# Substitutions in a minibinder designed against flagellar protein FliS

The starting design was a helical minibinder of 92 residues that lay with its fourth and fifth helices against FliS, a flagellar protein from the Bacteroidota/Chlorobiota group. All structures and effects described here were predicted, and none rests on a binding measurement.

Target sequence: MYALRQQSADSDVAVMPSPVQTAATNRYRKEDSINLTPVQVIGRLYDVAILAIKKDDQDLARRAINELISALNFEYQEVSLGLFRLYDYCKTCLREGKKDEALNVLTELRGAWAEAFKL

Starting binder sequence: MTAEEILDKLAKAKSSEEFKKLKKQISEAEYEEIAKYVKKKASSKKFPKYYKEVVTIFAKLIKKLAKEEDLDDEDVARIKIFIALINRRIKQ

Predicted structure:
């Protein structure tokens, strides 16, 4: 994660009490997907990967999938391994030119995310 | 409830609290039936080959879920995704 160009609000207490990390994340505008909850961040990553594949932007697609992989918590191993396997499969599909297959898997994952977390 | 109905309810739980409540209401025998159900669906010739390994991992998860008592909200979130994904896939 890039520091978003501004100093970290969480650690900038030298001047006066700075906004906490939650307030810093709330500074990001909705139009730029800046004001996202953790749940929305994962959904955004799926959307970025899907759009990148449709535009044949392989580098962006792989970066978005790698971010999904880095967000995995391996404390509950079976879930993380299942998701990792699917994400890694998507990267393999992209390397082999099977973009429709990668799209199918990512679209299913995006749908599952939306179903699990819709308010 | 049938294995299919239980899986649907778990996939559609709207919160971590609802998921944990449902999980506690499901018996160990019912979790075994869910594992059998998904494996049976995955043995179909029309089931995608690349998903069969994922289903094997899922079946292990379901059996461990029967005995797991201390799930934090992040674990629940990822388990719900996995359940929803498998549930949707086996219905195709």
């Amino acid at each position: 994660m890039y520091a978003l160009r501004q100093q970290s609000a969480d650690s900038d207490v030298a001047v006066m009490p700075s906004p906490v990390q939650t307030a810093a994340t709330n500074r990001y505008r909705k139009e730029d997907s800046i004001n996202l909850t953790p749940v929305q961040v994962i959904g955004r990553l799926y959307d970025v990967a899907i759009l990148a594949i449709k535009k044949d932007d392989q580098d962006l697609a792989r970066r978005a999938i790698n971010e999904l992989i880095s967000a995995l918590n391996f404390e509950y191993q079976e879930v993380s391994l299942g998701l990792f396997r699917l994400y890694d499969y998507c990267k393999t599909c992209l390397r082999e030119g099977k973009k429709d297959e990668a799209l199918n898997v990512l679209t299913e994952l995006r749908g599952a995310w939306a179903e699990a977390f819709k308010l | 409830m049938t294995a299919e109905e239980i899986l649907d309810k778990l996939a559609k739980a709207k919160s971590s609290e609802e998921f944990k409540k449902l999980k506690k209401q499901i018996s160990e025998a019912e979790y075994e039936e869910i594992a059998k159900y998904v494996k049976k669906k995955a043995s179909s010739k029309k089931f995608p080959k690349y998903y069969k390994e994922v289903v094997t991992i899922f079946a292990k998860l379901i059996k461990k879920l029967a005995k797991e008592e201390d799930l934090d909200d992040e674990d629940v979130a990822r388990i719900k995704i996995f359940i929803a994904l498998i549930n949707r896939r086996i219905k195709q």

Binder helix 4 ran along the target from Tyr76 to Tyr89, while helix 5 reached across to the target stretch from Glu108 to Phe117. Salt bridges to target Glu78, Arg85, Glu108 and Glu115 bordered this largely nonpolar interface. Each mutant was made from, and compared with, the parent sequence, meaning the best design up to that point. All substitutions were in the binder.

## Mutant 1: Asp72 to Glu

Asp72, in the loop before helix 5, lay near the like charge of target Glu75. Changing it to Glu made no appreciable difference to the prediction. Glu72 had no lasting contact with FliS, and the parent was kept.

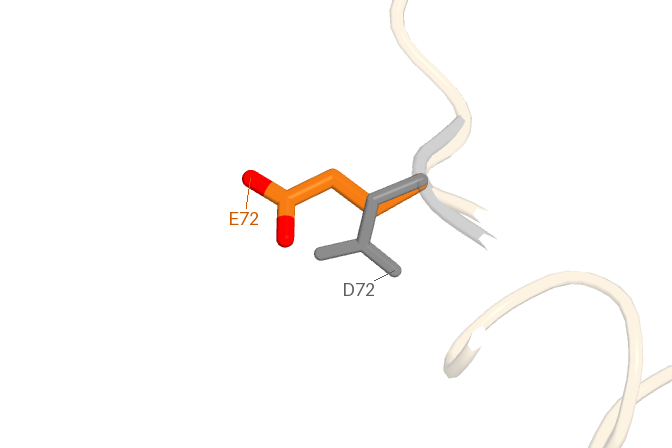
Asp72 to Glu, with the old side chain (gray) overlaid on the new pose (orange) and no target residue (blue in these close-ups) near enough to draw. In every panel, a dashed line is a polar contact in that particular model; only those that persist from model to model count as bonds in the text.

## Mutant 2: Gln92 to Asn

The C-terminal Gln92 hydrogen-bonded to target Glu108. With Asn, the mutant came out level in the prediction and was set aside. The shorter amide lost that bond, suggesting that it was dispensable, while binder Arg88 gained one to the Glu108 backbone.

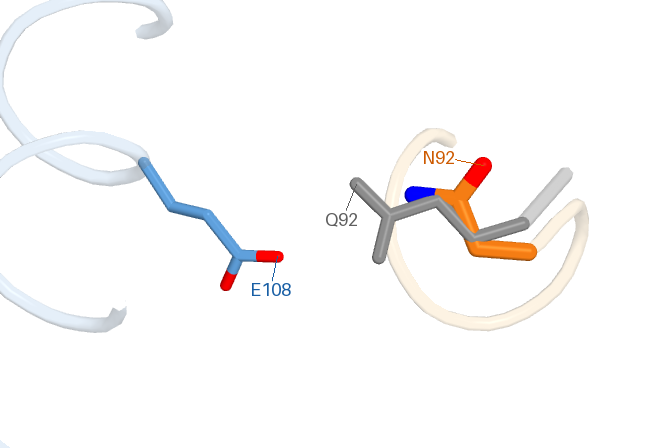
Gln92 to Asn, shown with target Glu108.

## Mutant 3: Arg89 to Lys

Arg89, in helix 5, rested against target Glu108 and formed a salt bridge with it. Lys brought neither a predicted gain nor a loss, so Arg stayed. Lys89 gave up the packing but kept the bridge, so positive charge may have been sufficient here.

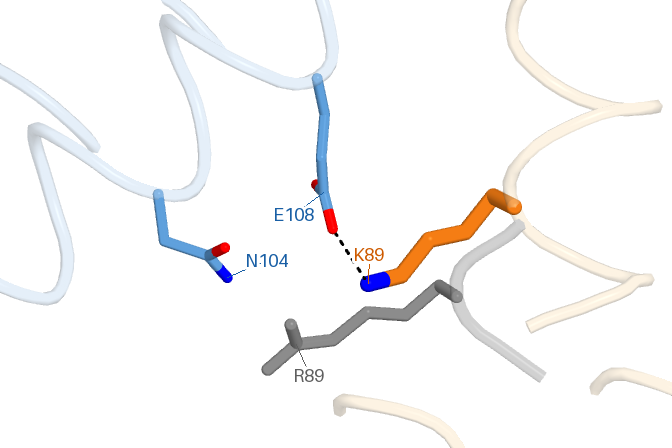
Arg89 to Lys, shown with target Asn104 and Glu108.

## Mutant 4: Phe82 to His

Phe82, in helix 5, covered target Val79 and Gly82. The His mutant came out behind in the prediction and was dropped. Its placement on FliS was too uncertain for contacts to be read, although a polar ring would plausibly suit this nonpolar patch poorly.

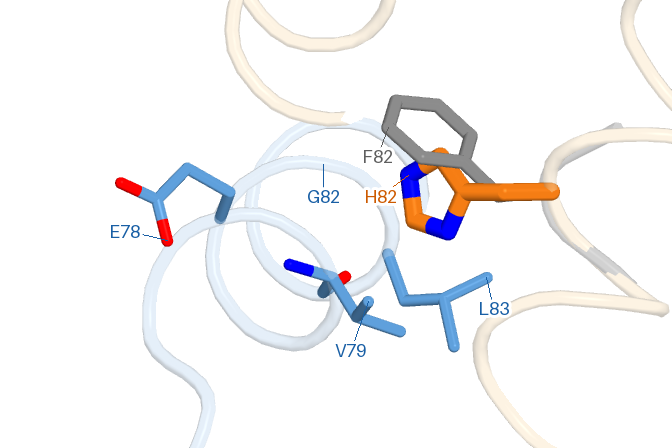
Phe82 to His, shown with target Glu78, Val79, Gly82 and Leu83.

## Mutant 5: Lys12 to Arg

Lys12, in helix 1, only grazed target Glu115. Arg left the prediction essentially unchanged and was not adopted. Its contact was equally marginal, as expected of a position outside the main binding face.

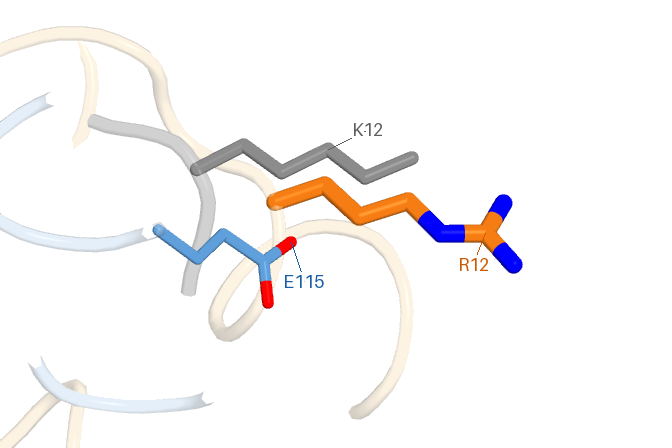
Lys12 to Arg, shown with target Glu115.

## Mutant 6: Ile81 to Val and Ala84 to Ile

In helix 5, Ile81 touched target Trp113 and Phe117, and Ala84 touched target Ala112. Together the substitutions produced a large predicted gain, and this mutant became the parent sequence. Val81 kept both aromatic partners and added target Ala112 and Ala116, while Ile84 spanned target Ala112, Glu115 and Ala116. Redistributing bulk probably fitted the helix more closely to the small target alanines, though this mutant could not apportion the credit.

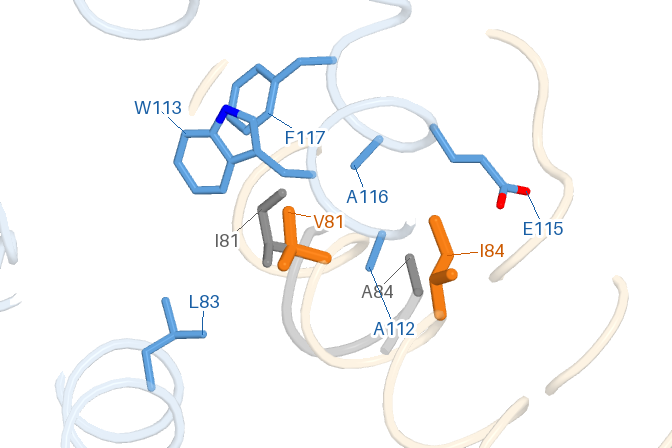
Ile81 to Val and Ala84 to Ile, shown with target Leu83, Ala112, Trp113, Glu115, Ala116 and Phe117.

## Mutant 7: Ile84 to Thr

The new Ile84 lay across target Ala112, Glu115 and Ala116. Replacing it with Thr gave a predicted loss, and Ile was retained. Thr84 reached only Ala112, as the original Ala had, which suggested that a larger nonpolar side chain was useful in its own right.

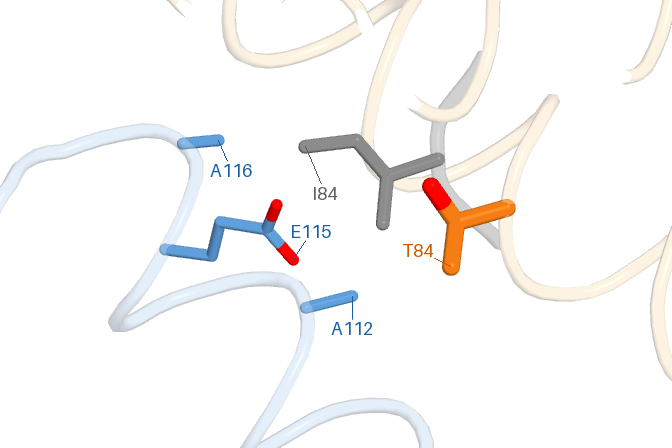
Ile84 to Thr, shown with target Ala112, Glu115 and Ala116.

## Mutant 8: Gln92 to Asn

In the current parent, Gln92 merely brushed target Glu108. The prediction for Asn was again about even, and Gln stayed. Asn92 made no persistent contact, but there had been little to lose.

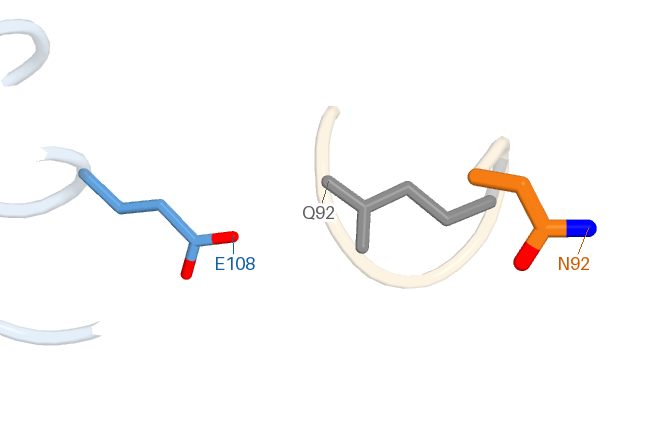
Gln92 to Asn, shown with target Glu108.

## Mutant 9: Ala77 to Arg

Ala77, early in helix 5, sat against target Phe117. The Arg mutant came out ahead in the prediction and became the parent sequence. Arg77 preserved that contact and hydrogen-bonded to the backbone of target Ala116. Carbonyls at the end of a helix often lack partners, which may explain why a long, positively charged donor suited this spot.

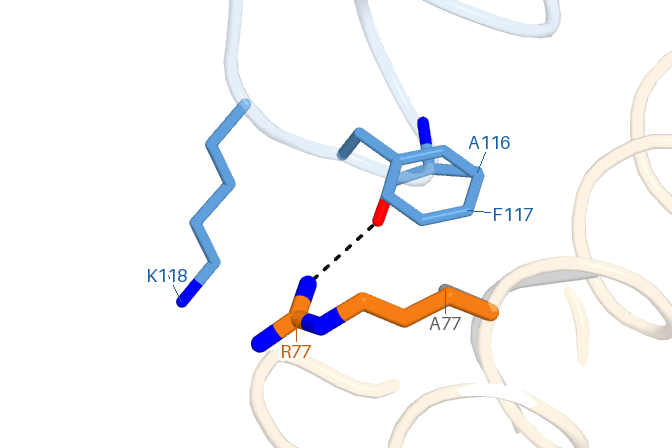
Ala77 to Arg, shown with target Ala116, Phe117 and Lys118.

## Mutant 10: Glu53 to Tyr and Val81 to Ile

Glu53, in helix 4, leaned on target Arg85 and formed a salt bridge with it, while Val81 contacted target Ala112, Trp113, Ala116 and Phe117. A large predicted loss followed, and both substitutions were discarded. Tyr53 still touched Arg85 but could not pair with its charge, and Ile81 lost the alanines. Either change could have been responsible.

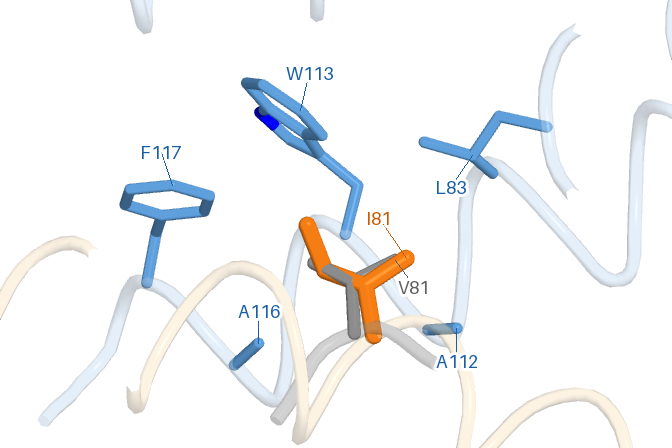
Val81 to Ile, shown with target Leu83, Ala112, Trp113, Ala116 and Phe117.

## Mutant 11: Tyr50 to Phe

Tyr50, in helix 4, nestled against target Leu86, Tyr89 and Val105. Phe came out behind in the prediction, so Tyr remained. Phe50 kept Leu86 and Tyr89 but exchanged Val105 for target Arg85. The hydroxyl may have helped position the ring, although it had no established hydrogen bond to FliS in this parent.

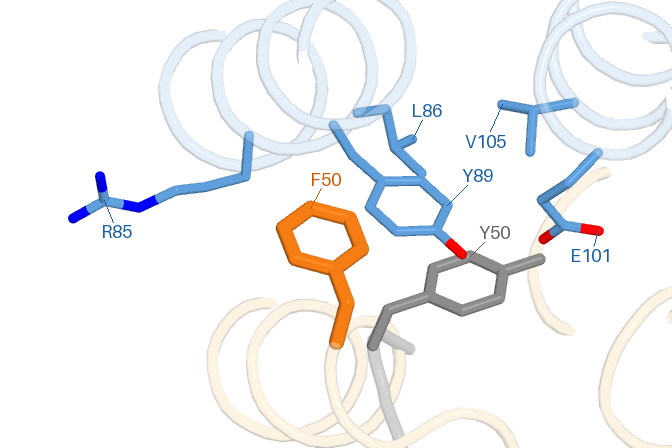
Tyr50 to Phe, shown with target Arg85, Leu86, Tyr89, Glu101 and Val105.

## Mutant 12: Ile86 to Val

Binder Ile86, in helix 5, had no regular contact with FliS. Shortening it to Val yielded a predicted gain, and the mutant became the parent sequence. Val86 also stayed clear of the target, so the contacts did not explain the result.

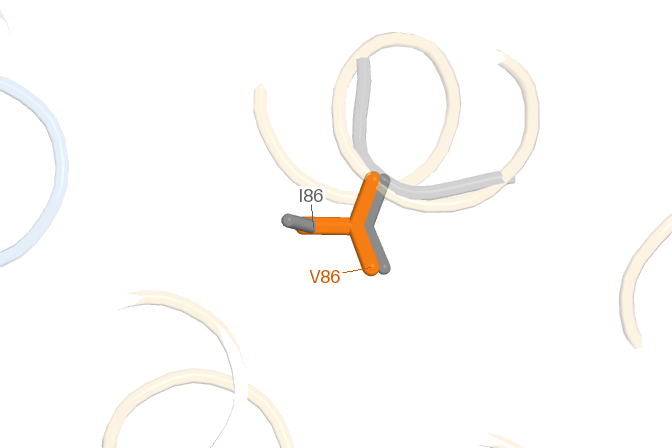
Ile86 to Val, with no target residue near enough to draw.

## Mutant 13: Tyr50 to Trp and Asp72 to Ala

Tyr50 now touched target Leu86 and Tyr89 and hydrogen-bonded to target Glu101, whereas Asp72 had no consistent partner on FliS. The double mutant came out far behind in the prediction and was dropped. Trp50 kept the packing but bonded to Tyr89 instead of Glu101, and binder Tyr51 lost target Leu86. Ala72 made no contact. The bulkier ring may have disturbed the fit, but its effect was not isolated.

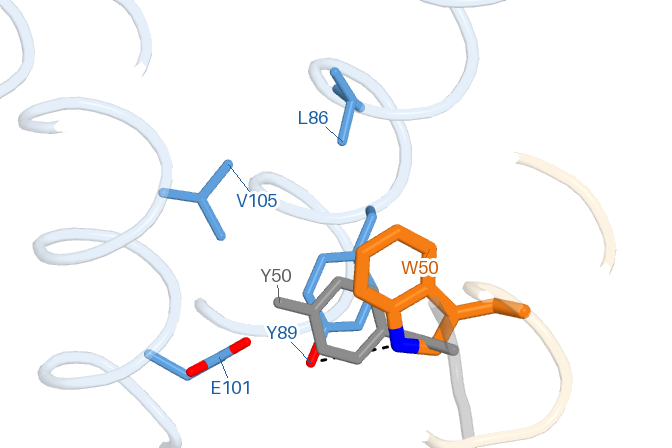
Tyr50 to Trp, shown with target Leu86, Tyr89, Glu101 and Val105.

## Mutant 14: Val54 to Leu

Val54, in helix 4, rested on target Leu86. Leu caused a large predicted loss and was not kept. It additionally reached target Gly82, but binder Tyr50, Tyr51 and Val81 lost their contacts with target Glu101, Leu86 and Ala116, respectively. The extra bulk probably wedged its neighbors away from a snug site.

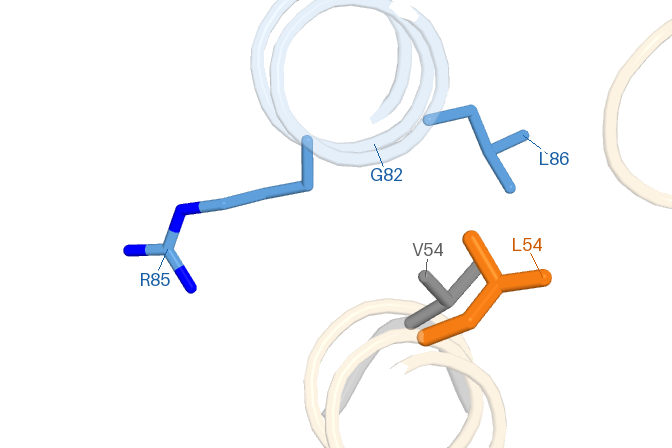
Val54 to Leu, shown with target Gly82, Arg85 and Leu86.

## Mutant 15: Glu53 to Ile and Arg78 to Leu

Glu53 paired with target Arg85, while Arg78, in helix 5, skimmed target Asn73, Val79, Trp113 and Phe117. The combination gave a predicted loss, leaving the parent in place. Ile53 touched target Arg85 and Leu86, and Leu78 settled against target Val79, Trp113 and Phe117. The Arg85 salt bridge was lost, as with Tyr53, making it a plausible but unproven cause.

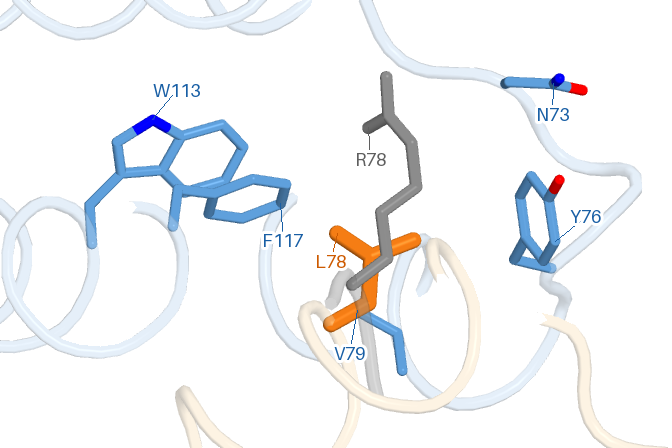
Arg78 to Leu, shown with target Asn73, Tyr76, Val79, Trp113 and Phe117.

## Mutant 16: Gln92 to His

In this parent, Gln92 hydrogen-bonded to target Glu108. His came out behind in the prediction, and Gln was retained. His92 lost the bond, but Asn had done so without penalty. The loosening of binder Phe82 from target Glu78, and of binder Leu85 from target Ala112, may have mattered more.

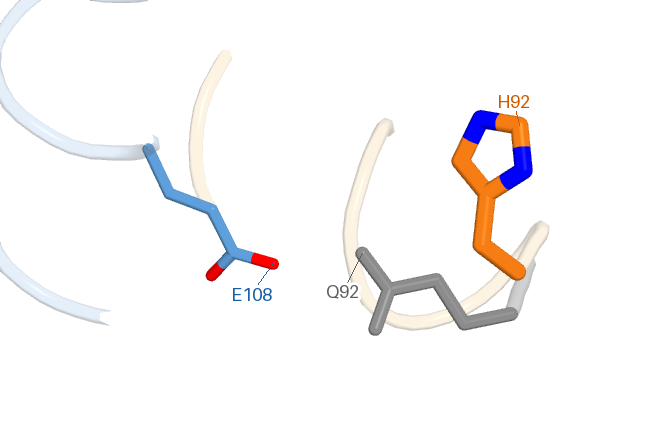
Gln92 to His, shown with target Glu108.

## Mutant 17: Phe82 to His

Phe82 now lay over target Glu78, Val79 and Gly82. His again produced a predicted loss and was discarded. It met those residues only faintly, suggesting that the larger, nonpolar ring better filled the space above the glycine.

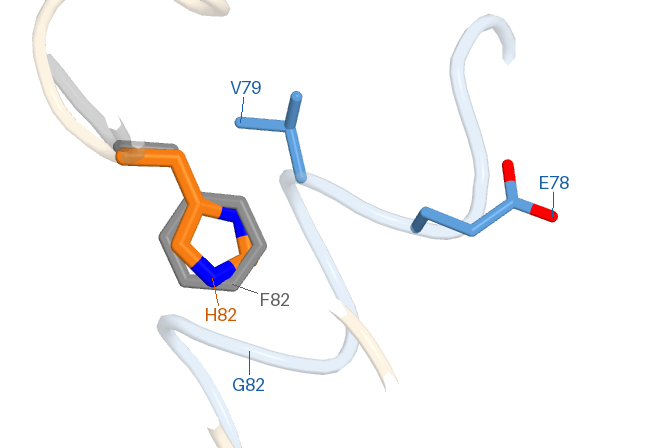
Phe82 to His, shown with target Glu78, Val79 and Gly82.

## The best design and what the predictions favor

Mutant 12 was the best overall, carrying Ala77 to Arg, Ile81 to Val, Ala84 to Ile and Ile86 to Val. It came out far ahead of the starting design in the prediction, with a confidently modelled interface.

Final binder sequence: MTAEEILDKLAKAKSSEEFKKLKKQISEAEYEEIAKYVKKKASSKKFPKYYKEVVTIFAKLIKKLAKEEDLDDEDVRRIKVFIILVNRRIKQ

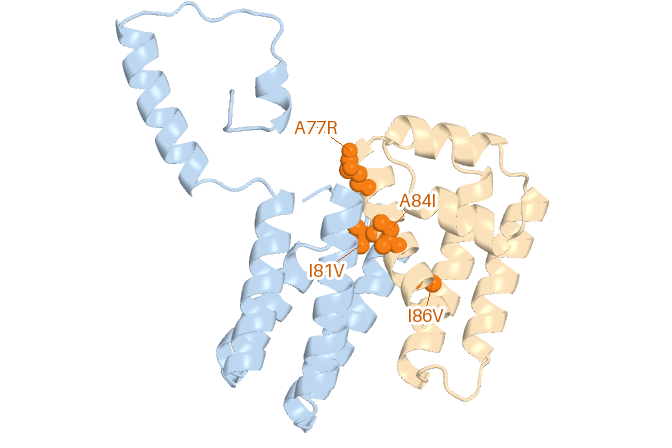
The final complex, with FliS in pale blue, the binder in pale orange and side chains differing from the start as orange spheres.

The predictions favored closely sized nonpolar side chains at the center. These were binder Val54 against target Leu86, Phe82 over target Val79 and Gly82, and Ile84, introduced together with Val81, along target Ala112 to Phe117. Binder Ile57, Leu61, Ile79 and Leu85 also lined the interface but were never varied. Away from it, Val was preferred to Ile at binder position 86.

At the rim, the predictions favored Tyr at binder position 50, beside target Tyr89 and Glu101, and Arg at 77, reaching the target Ala116 backbone. Less conclusively, they favored an acid at 53 facing target Arg85. Either Arg or Lys at 89 served opposite target Glu108. The changes to avoid, on these predictions, were extra bulk at 54, smaller polar residues at 82 and 84, Phe at 50 and His at 92.